The target was a cyclic nucleotide-binding domain-containing protein from Flavobacteriaceae. Its binding site was formed mainly by helices, together with neighbouring strands and loops.

Target sequence: MSIYTNIANHIALNPSEREYLDTKLRLKHIPKKTMLLEQGEVAKKFYYVDQGSLRAFNTNTKGKESTIMFAMKDWWITDMYAFMNQKPALVSIETLEKCALVELDFKAMESVLDKLPKLERYFRILFQRAYVREQLRVLDNISSDVEQRYFRFIEKYPDVSRKITQKQLASYLGVTPEFLSQIKNK

The starting design was a three-helix minibinder of 66 residues: MEEIFEKFIEKLQKIDFKKFSLRVIVLAFSLLQYFLIQLNNGDEDNLELVESFFDEVFELIKKDKS

All structures and changes in binding were computational predictions, and none was measured. Each trial made one or more replacements in the template, the best design up to that point.

In trial 1, after N40L, the binder was predicted to hold the target more tightly than the starting design did. In binder helix 2, both asparagine and leucine lay against target S66 and made a backbone hydrogen bond to target K64. Elsewhere, binder F53 gained contact with target L90. The local contacts did not explain the gain, and N40L was carried forward.

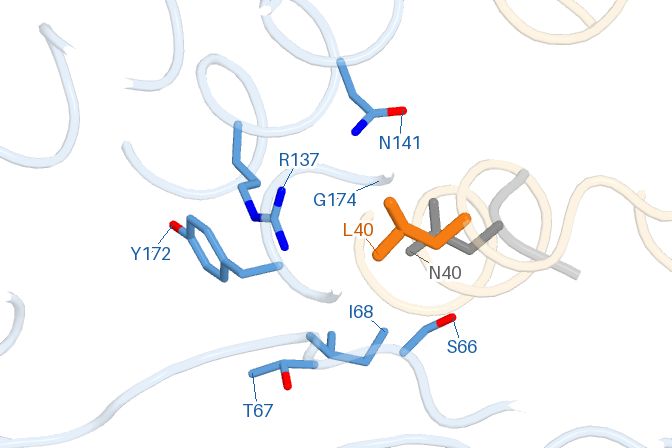
N40L near target S66, I68, R137 and N141, with the old side chain in gray, the new one in orange and target residues in blue. Here and below, any dashes link polar atoms that lie close in one sampled model; some don't hold up in repeat predictions, and the text doesn't count them.

In trial 2, the L36E variant showed poorer predicted binding. The helix 2 leucine had rested on target R137. Glutamate formed a salt bridge with that arginine and reached target I68 and V138, but also came close to the negative charge of target E134. Repulsion and the cost of burying a carboxylate probably outweighed the salt bridge. Leucine was retained.

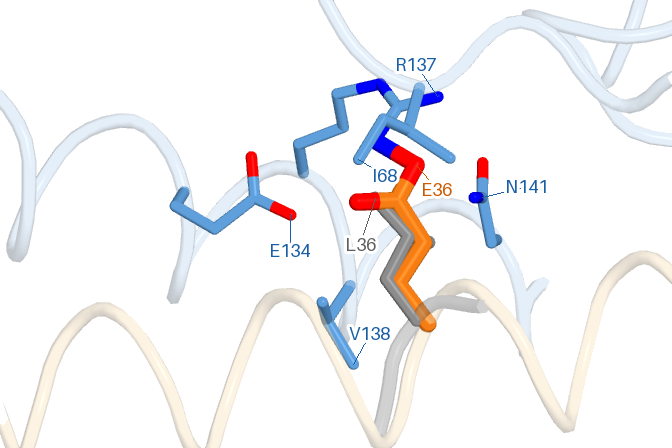
L36E with target I68, E134, R137 and V138.

In trial 3, R23F+V57A was a large step backward from the template in modelled binding. Binder R23 in helix 2 had contacted target M84, and binder V57 in helix 3 had contacted target Y81. The variant could not be placed reliably on the target, so the loss could not be traced to either replacement. Both were discarded.

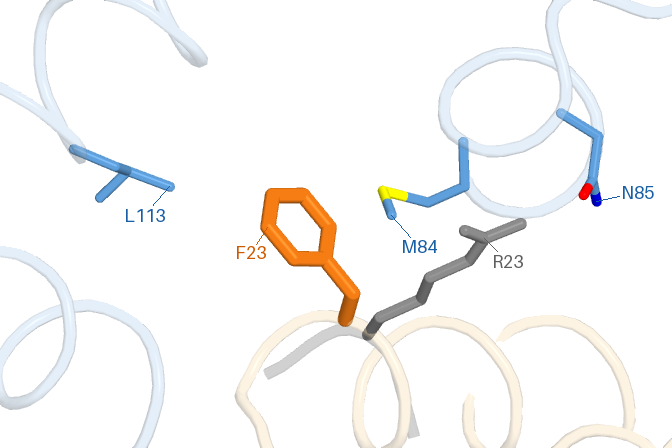
R23F with target M84, N85 and L113.

In trial 4, the F17Y+N41Q variant far outperformed the template in computed binding. In the loop before binder helix 2, tyrosine kept the ring contacts with target Q128 and Y131 and added V132, although a backbone hydrogen bond to target R124 was lost. In helix 2, N41 had hydrogen-bonded to target N58. The longer glutamine bonded to target N58, N60 and S66 and to the backbone of N58 and K64, suggesting a better reach across these polar strands. The two effects were not separated, and both replacements entered the template.

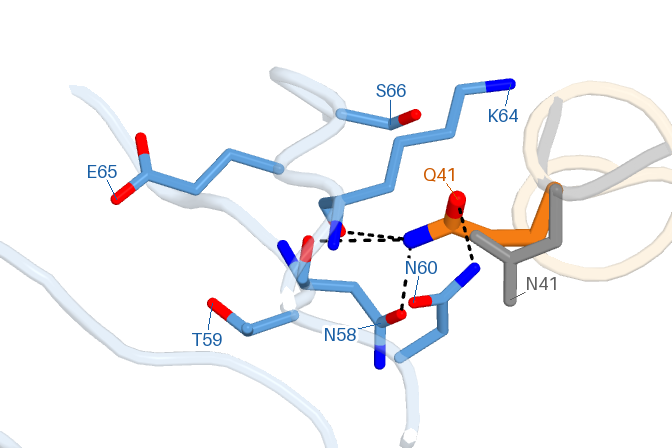
N41Q with target N58, N60, K64 and S66.

Trial 5 modified the binder through A28V, and its predicted affinity fell. At this helix 2 position, alanine and valine both met target Y131. Binder F29 lost contact with target F127, while binder L12, L22 and L32 gained contacts. A branched side chain may have fitted less well against the tyrosine ring, and valine also favors helices less than alanine does. Alanine stayed.

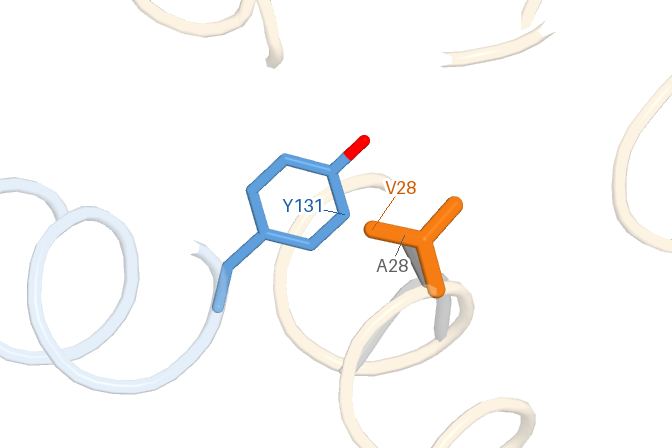
A28V beside target Y131.

After I25Y in trial 6, the binder was expected to hold the target much more loosely than the template did. The helix 2 isoleucine had sat among target F127, Q128 and Y131. Tyrosine kept these neighbours and added target R124, but binder F29 and L36 parted from target F127 and N141, respectively. The large ring possibly disturbed the seating of the helix, and it was not kept.

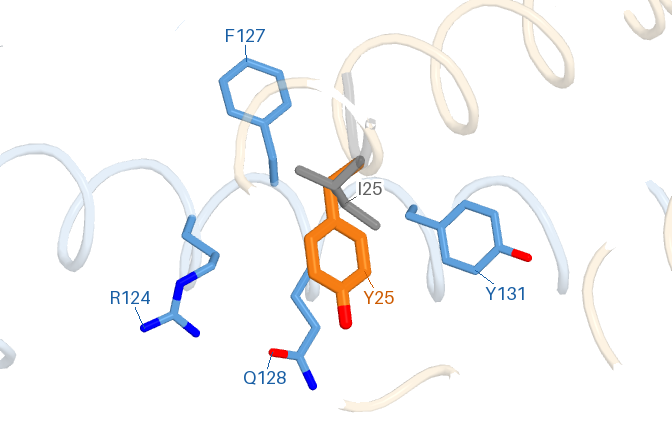
I25Y with target R124, F127, Q128 and Y131.

The Q41Y variant of trial 7 showed much poorer computed binding. Tyrosine leaned on target S66 but made none of glutamine's hydrogen bonds to the target strands, and neighbouring binder L40 lost its hold on target K64 and S66. A rigid ring apparently could not substitute for a flexible amide that both donates and accepts hydrogen bonds. The template kept Q41.

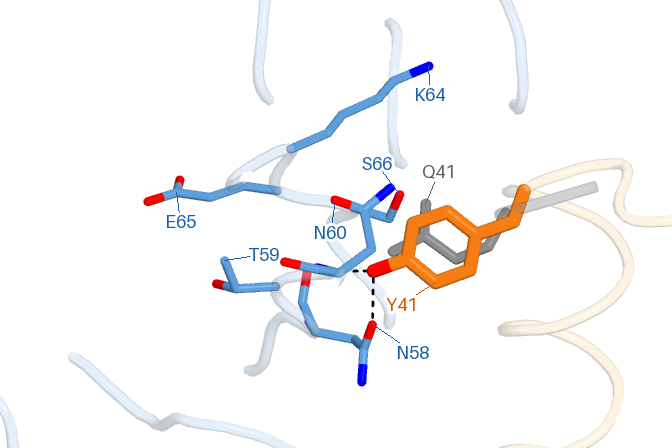
Q41Y with target N58, N60, K64 and S66.

In trial 8, I9A+F20L was a step backward in predicted binding. Binder I9 in helix 1 had packed against target Q135, V138 and L139, whereas alanine only grazed target L139 and I142. In the binder loop, F20 had contacted target Y131, whereas leucine merely brushed target R124. Either reduction in nonpolar packing could have caused the decline, and neither replacement was adopted.

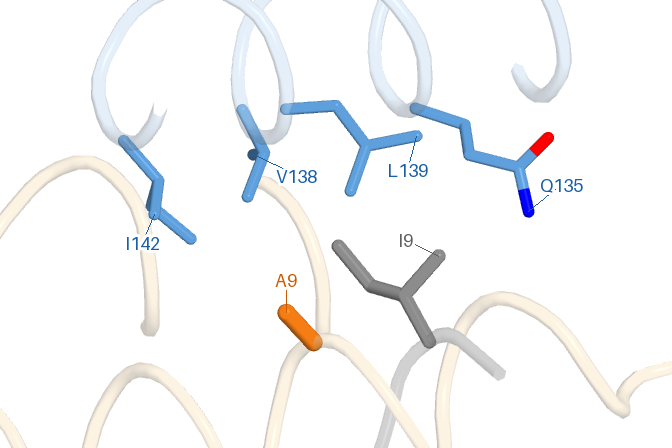
I9A with target Q135, V138, L139 and I142.

In trial 9, the Y17Q variant fell far short of the template in modelled binding. The loop tyrosine had spanned target Q128, Y131 and V132. Glutamine contacted only Y131, to which it also hydrogen-bonded, and binder I9 lost target V138 and L139. The new bond seemed a poor exchange for a broad aromatic surface, so Y17 remained.

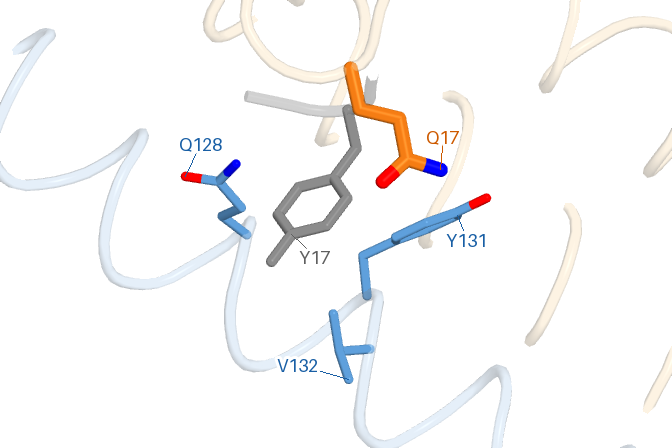
Y17Q with target Q128, Y131 and V132.

Trial 10 introduced V26Q, and the binder's predicted affinity rose. In helix 2, glutamine met the same nonpolar target residues as valine had, M80, M84 and F127. Elsewhere, binder Q13 gained a hydrogen bond to target Q135, and binder L22 and L27 reached target L113 and M84, respectively. A longer side chain without a branch next to the backbone may have let the binder settle differently. V26Q joined the template.

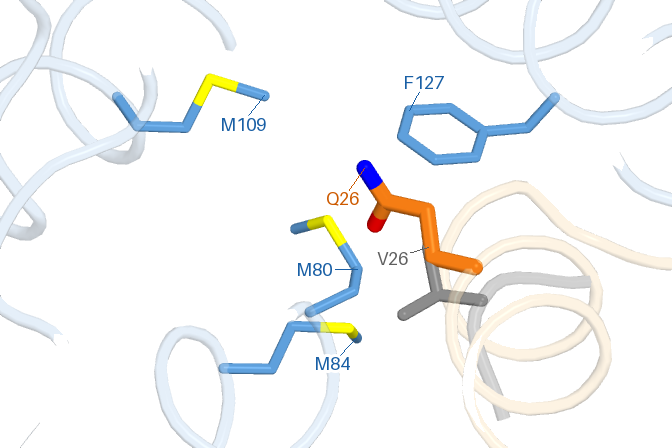
V26Q with target M80, M84, M109 and F127.

After L12D in trial 11, the modelled binder held the target far more loosely than the template did. The helix 1 leucine had made only marginal contact with target Y131. Aspartate hydrogen-bonded to target Y131 and Q135, but binder Q13 lost its bond to Q135, and binder E2 and L32 lost target I142 and V138, respectively. Leucine may have helped to position helix 1 in a way that a short, charged side chain could not. It was retained.

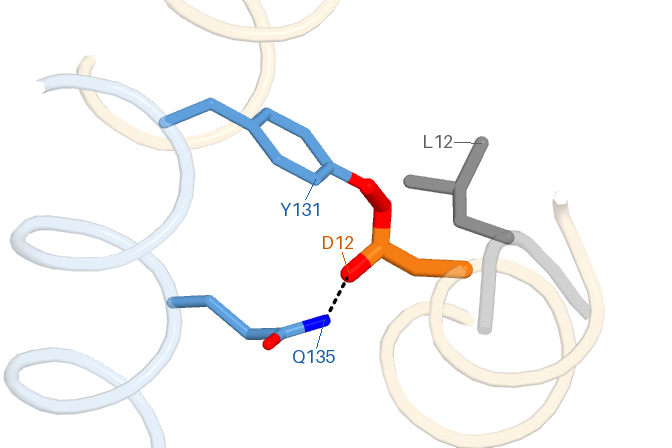
L12D with target Y131 and Q135.

In trial 12, the F35M variant showed essentially unchanged predicted binding. The helix 2 phenylalanine had lain against target V138, which methionine scarcely reached. That contact therefore appeared to contribute little, at least when another nonpolar residue took its place. The template kept F35.

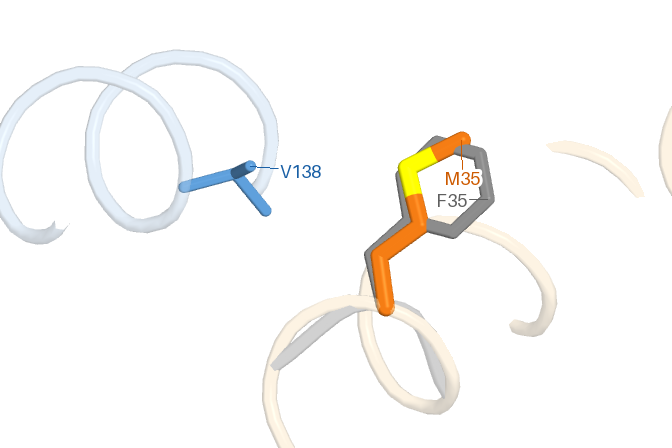
F35M beside target V138.

In trial 13, F20I was a large step backward in computed binding. In this template the loop phenylalanine only skimmed target R124 and Y131, and isoleucine skimmed R124 alone. Farther away, binder E2 and E6 lost target I142, and binder Q13 lost its bond to target Q135. The ring perhaps supported the arrangement of the loop and helix 1 more than it engaged the target. The replacement was dropped.

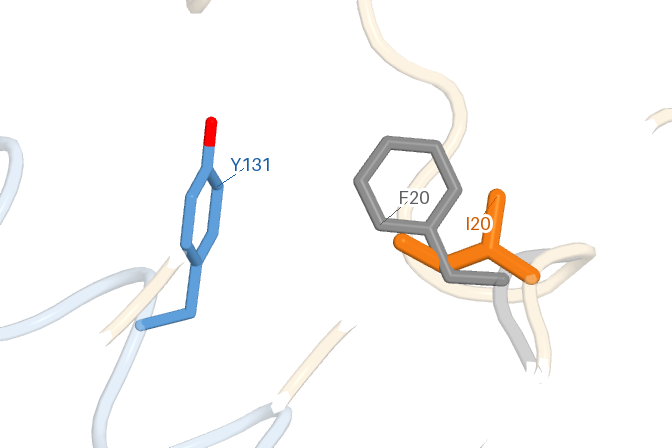
F20I beside target Y131.

In trial 14, A28V, now in a template carrying Q26, again underperformed in predicted binding. Both side chains contacted target Y131, and binder E56 gained a hydrogen bond to target Y81, so the contacts did not account for the loss. The same result in two backgrounds suggested that position 28 suited a small residue, and alanine was kept.

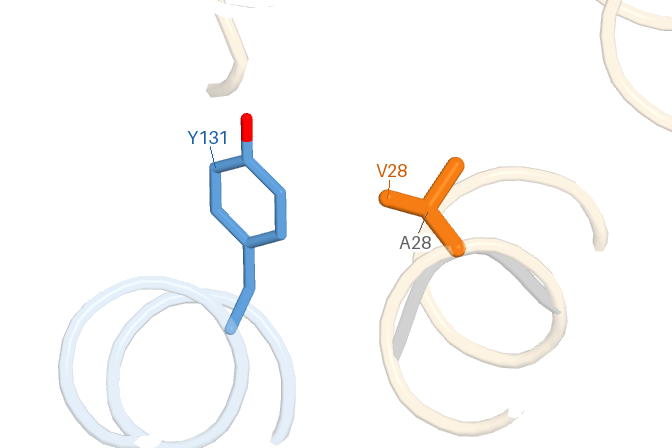
A28V with target Y131.

Trial 15 altered the binder through Q26I, and its computed affinity fell. Isoleucine still met target M80, M84 and F127, but binder L27 lost target M84, binder E6 lost target I142, and binder Q13 no longer bonded to target Q135. Isoleucine branches next to the backbone as valine does, which suggested that shape mattered more here than hydrophobicity. Q26 stayed.

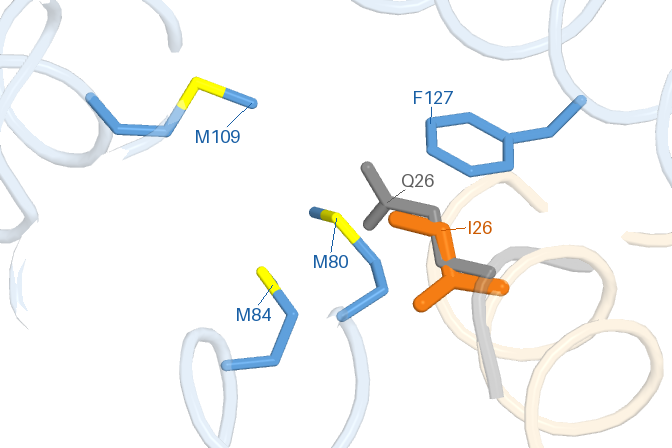
Q26I with target M80, M84, M109 and F127.

After L27K+A28L in trial 16, the binder was predicted to grip the target much more loosely than the template did. In helix 2, L27 had covered target Y81 and M84, while lysine kept only M84. Leucine at binder position 28 still faced target Y131. Hydrogen bonds from binder Q13 to target Q135 and from binder D43 to target N60 disappeared. Charge on a nonpolar patch, crowding at Y131 or both could have been responsible, and the pair was set aside.

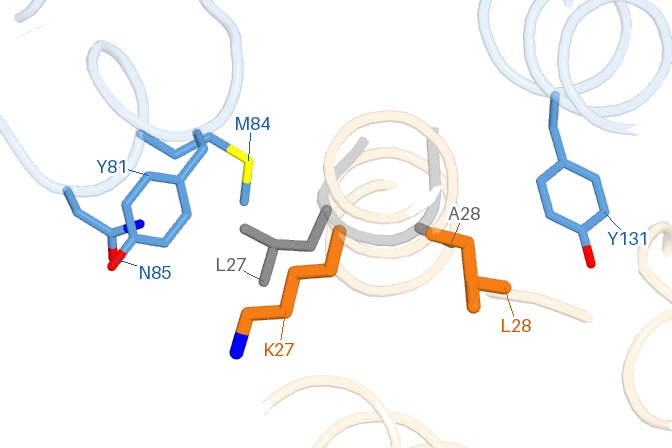
L27K+A28L with target Y81, M84, N85 and Y131.

The L12Y variant of trial 17 showed much poorer modelled binding. Like leucine, tyrosine hardly reached target Y131, so direct contact offered no explanation. As with aspartate at this position, binder E2 lost target I142 and binder Q13 lost its bond to target Q135. Binder F35 also left target V138. This was consistent with a role for L12 in positioning helix 1, and the template was unchanged.

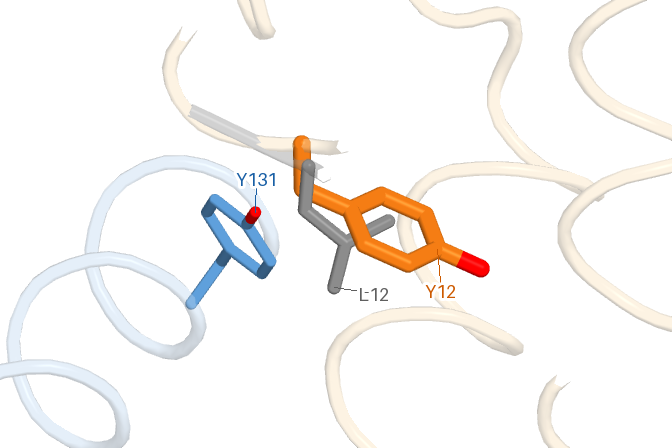
L12Y beside target Y131.

In trial 18, the F20Q variant greatly underperformed the template in predicted binding. Glutamine kept a glancing contact with target R124 but not with Y131. The helix 1 contacts with target I142 and Q135 were lost, just as with F20I. Since polar and aliphatic residues had similar effects, the binder loop probably depended on the aromatic ring. F20 was retained.

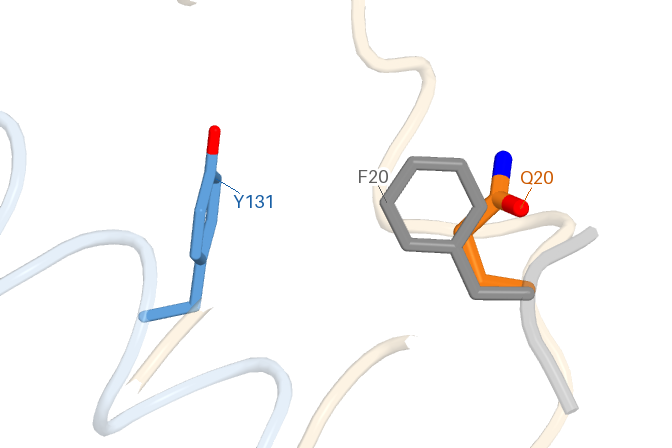
F20Q beside target Y131.

The best design overall was the template established in trial 10, carrying F17Y+V26Q+N40L+N41Q. It was predicted to bind far better than the starting design, and its interface was modelled with confidence.

Final sequence: MEEIFEKFIEKLQKIDYKKFSLRVIQLAFSLLQYFLIQLLQGDEDNLELVESFFDEVFELIKKDKS

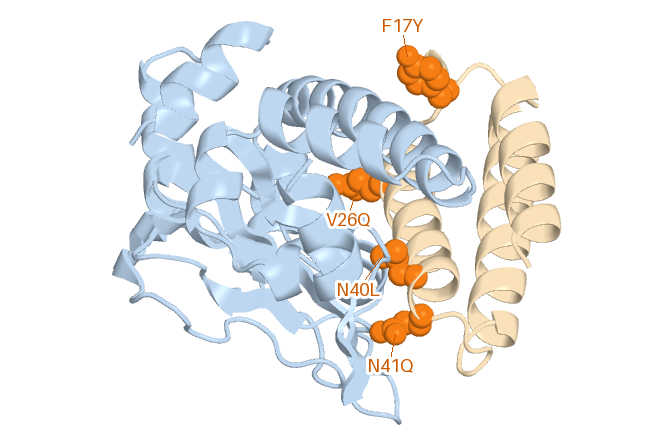
The final complex, with the target in pale blue, the binder in pale orange and the side chains that differ from the start as orange spheres.

Taken together, the predictions favored a binder that laid helix 2 across the largely nonpolar target surface around M80, Y81, M84, F127, Y131 and V138. On that helix they preferred isoleucine to a bulky ring at 25, glutamine to valine or isoleucine at 26, a small alanine at 28, and leucine at 36 and 40, while position 35 tolerated methionine. At one end of the interface they favored binder Q41, whose amide hydrogen-bonded to the target strands at N58, N60, K64 and S66. At the other they favored an aromatic residue at binder position 17, where tyrosine covered target Q128, Y131 and V132. Binder L12 and F20 were also preferred despite little direct contact, probably as structural supports. The predictions disfavored added bulk at binder positions 25 and 28, a ring at 41, loss of the rings at 17 and 20, and acidic residues at 12 and 36, even where these made new hydrogen bonds or a salt bridge.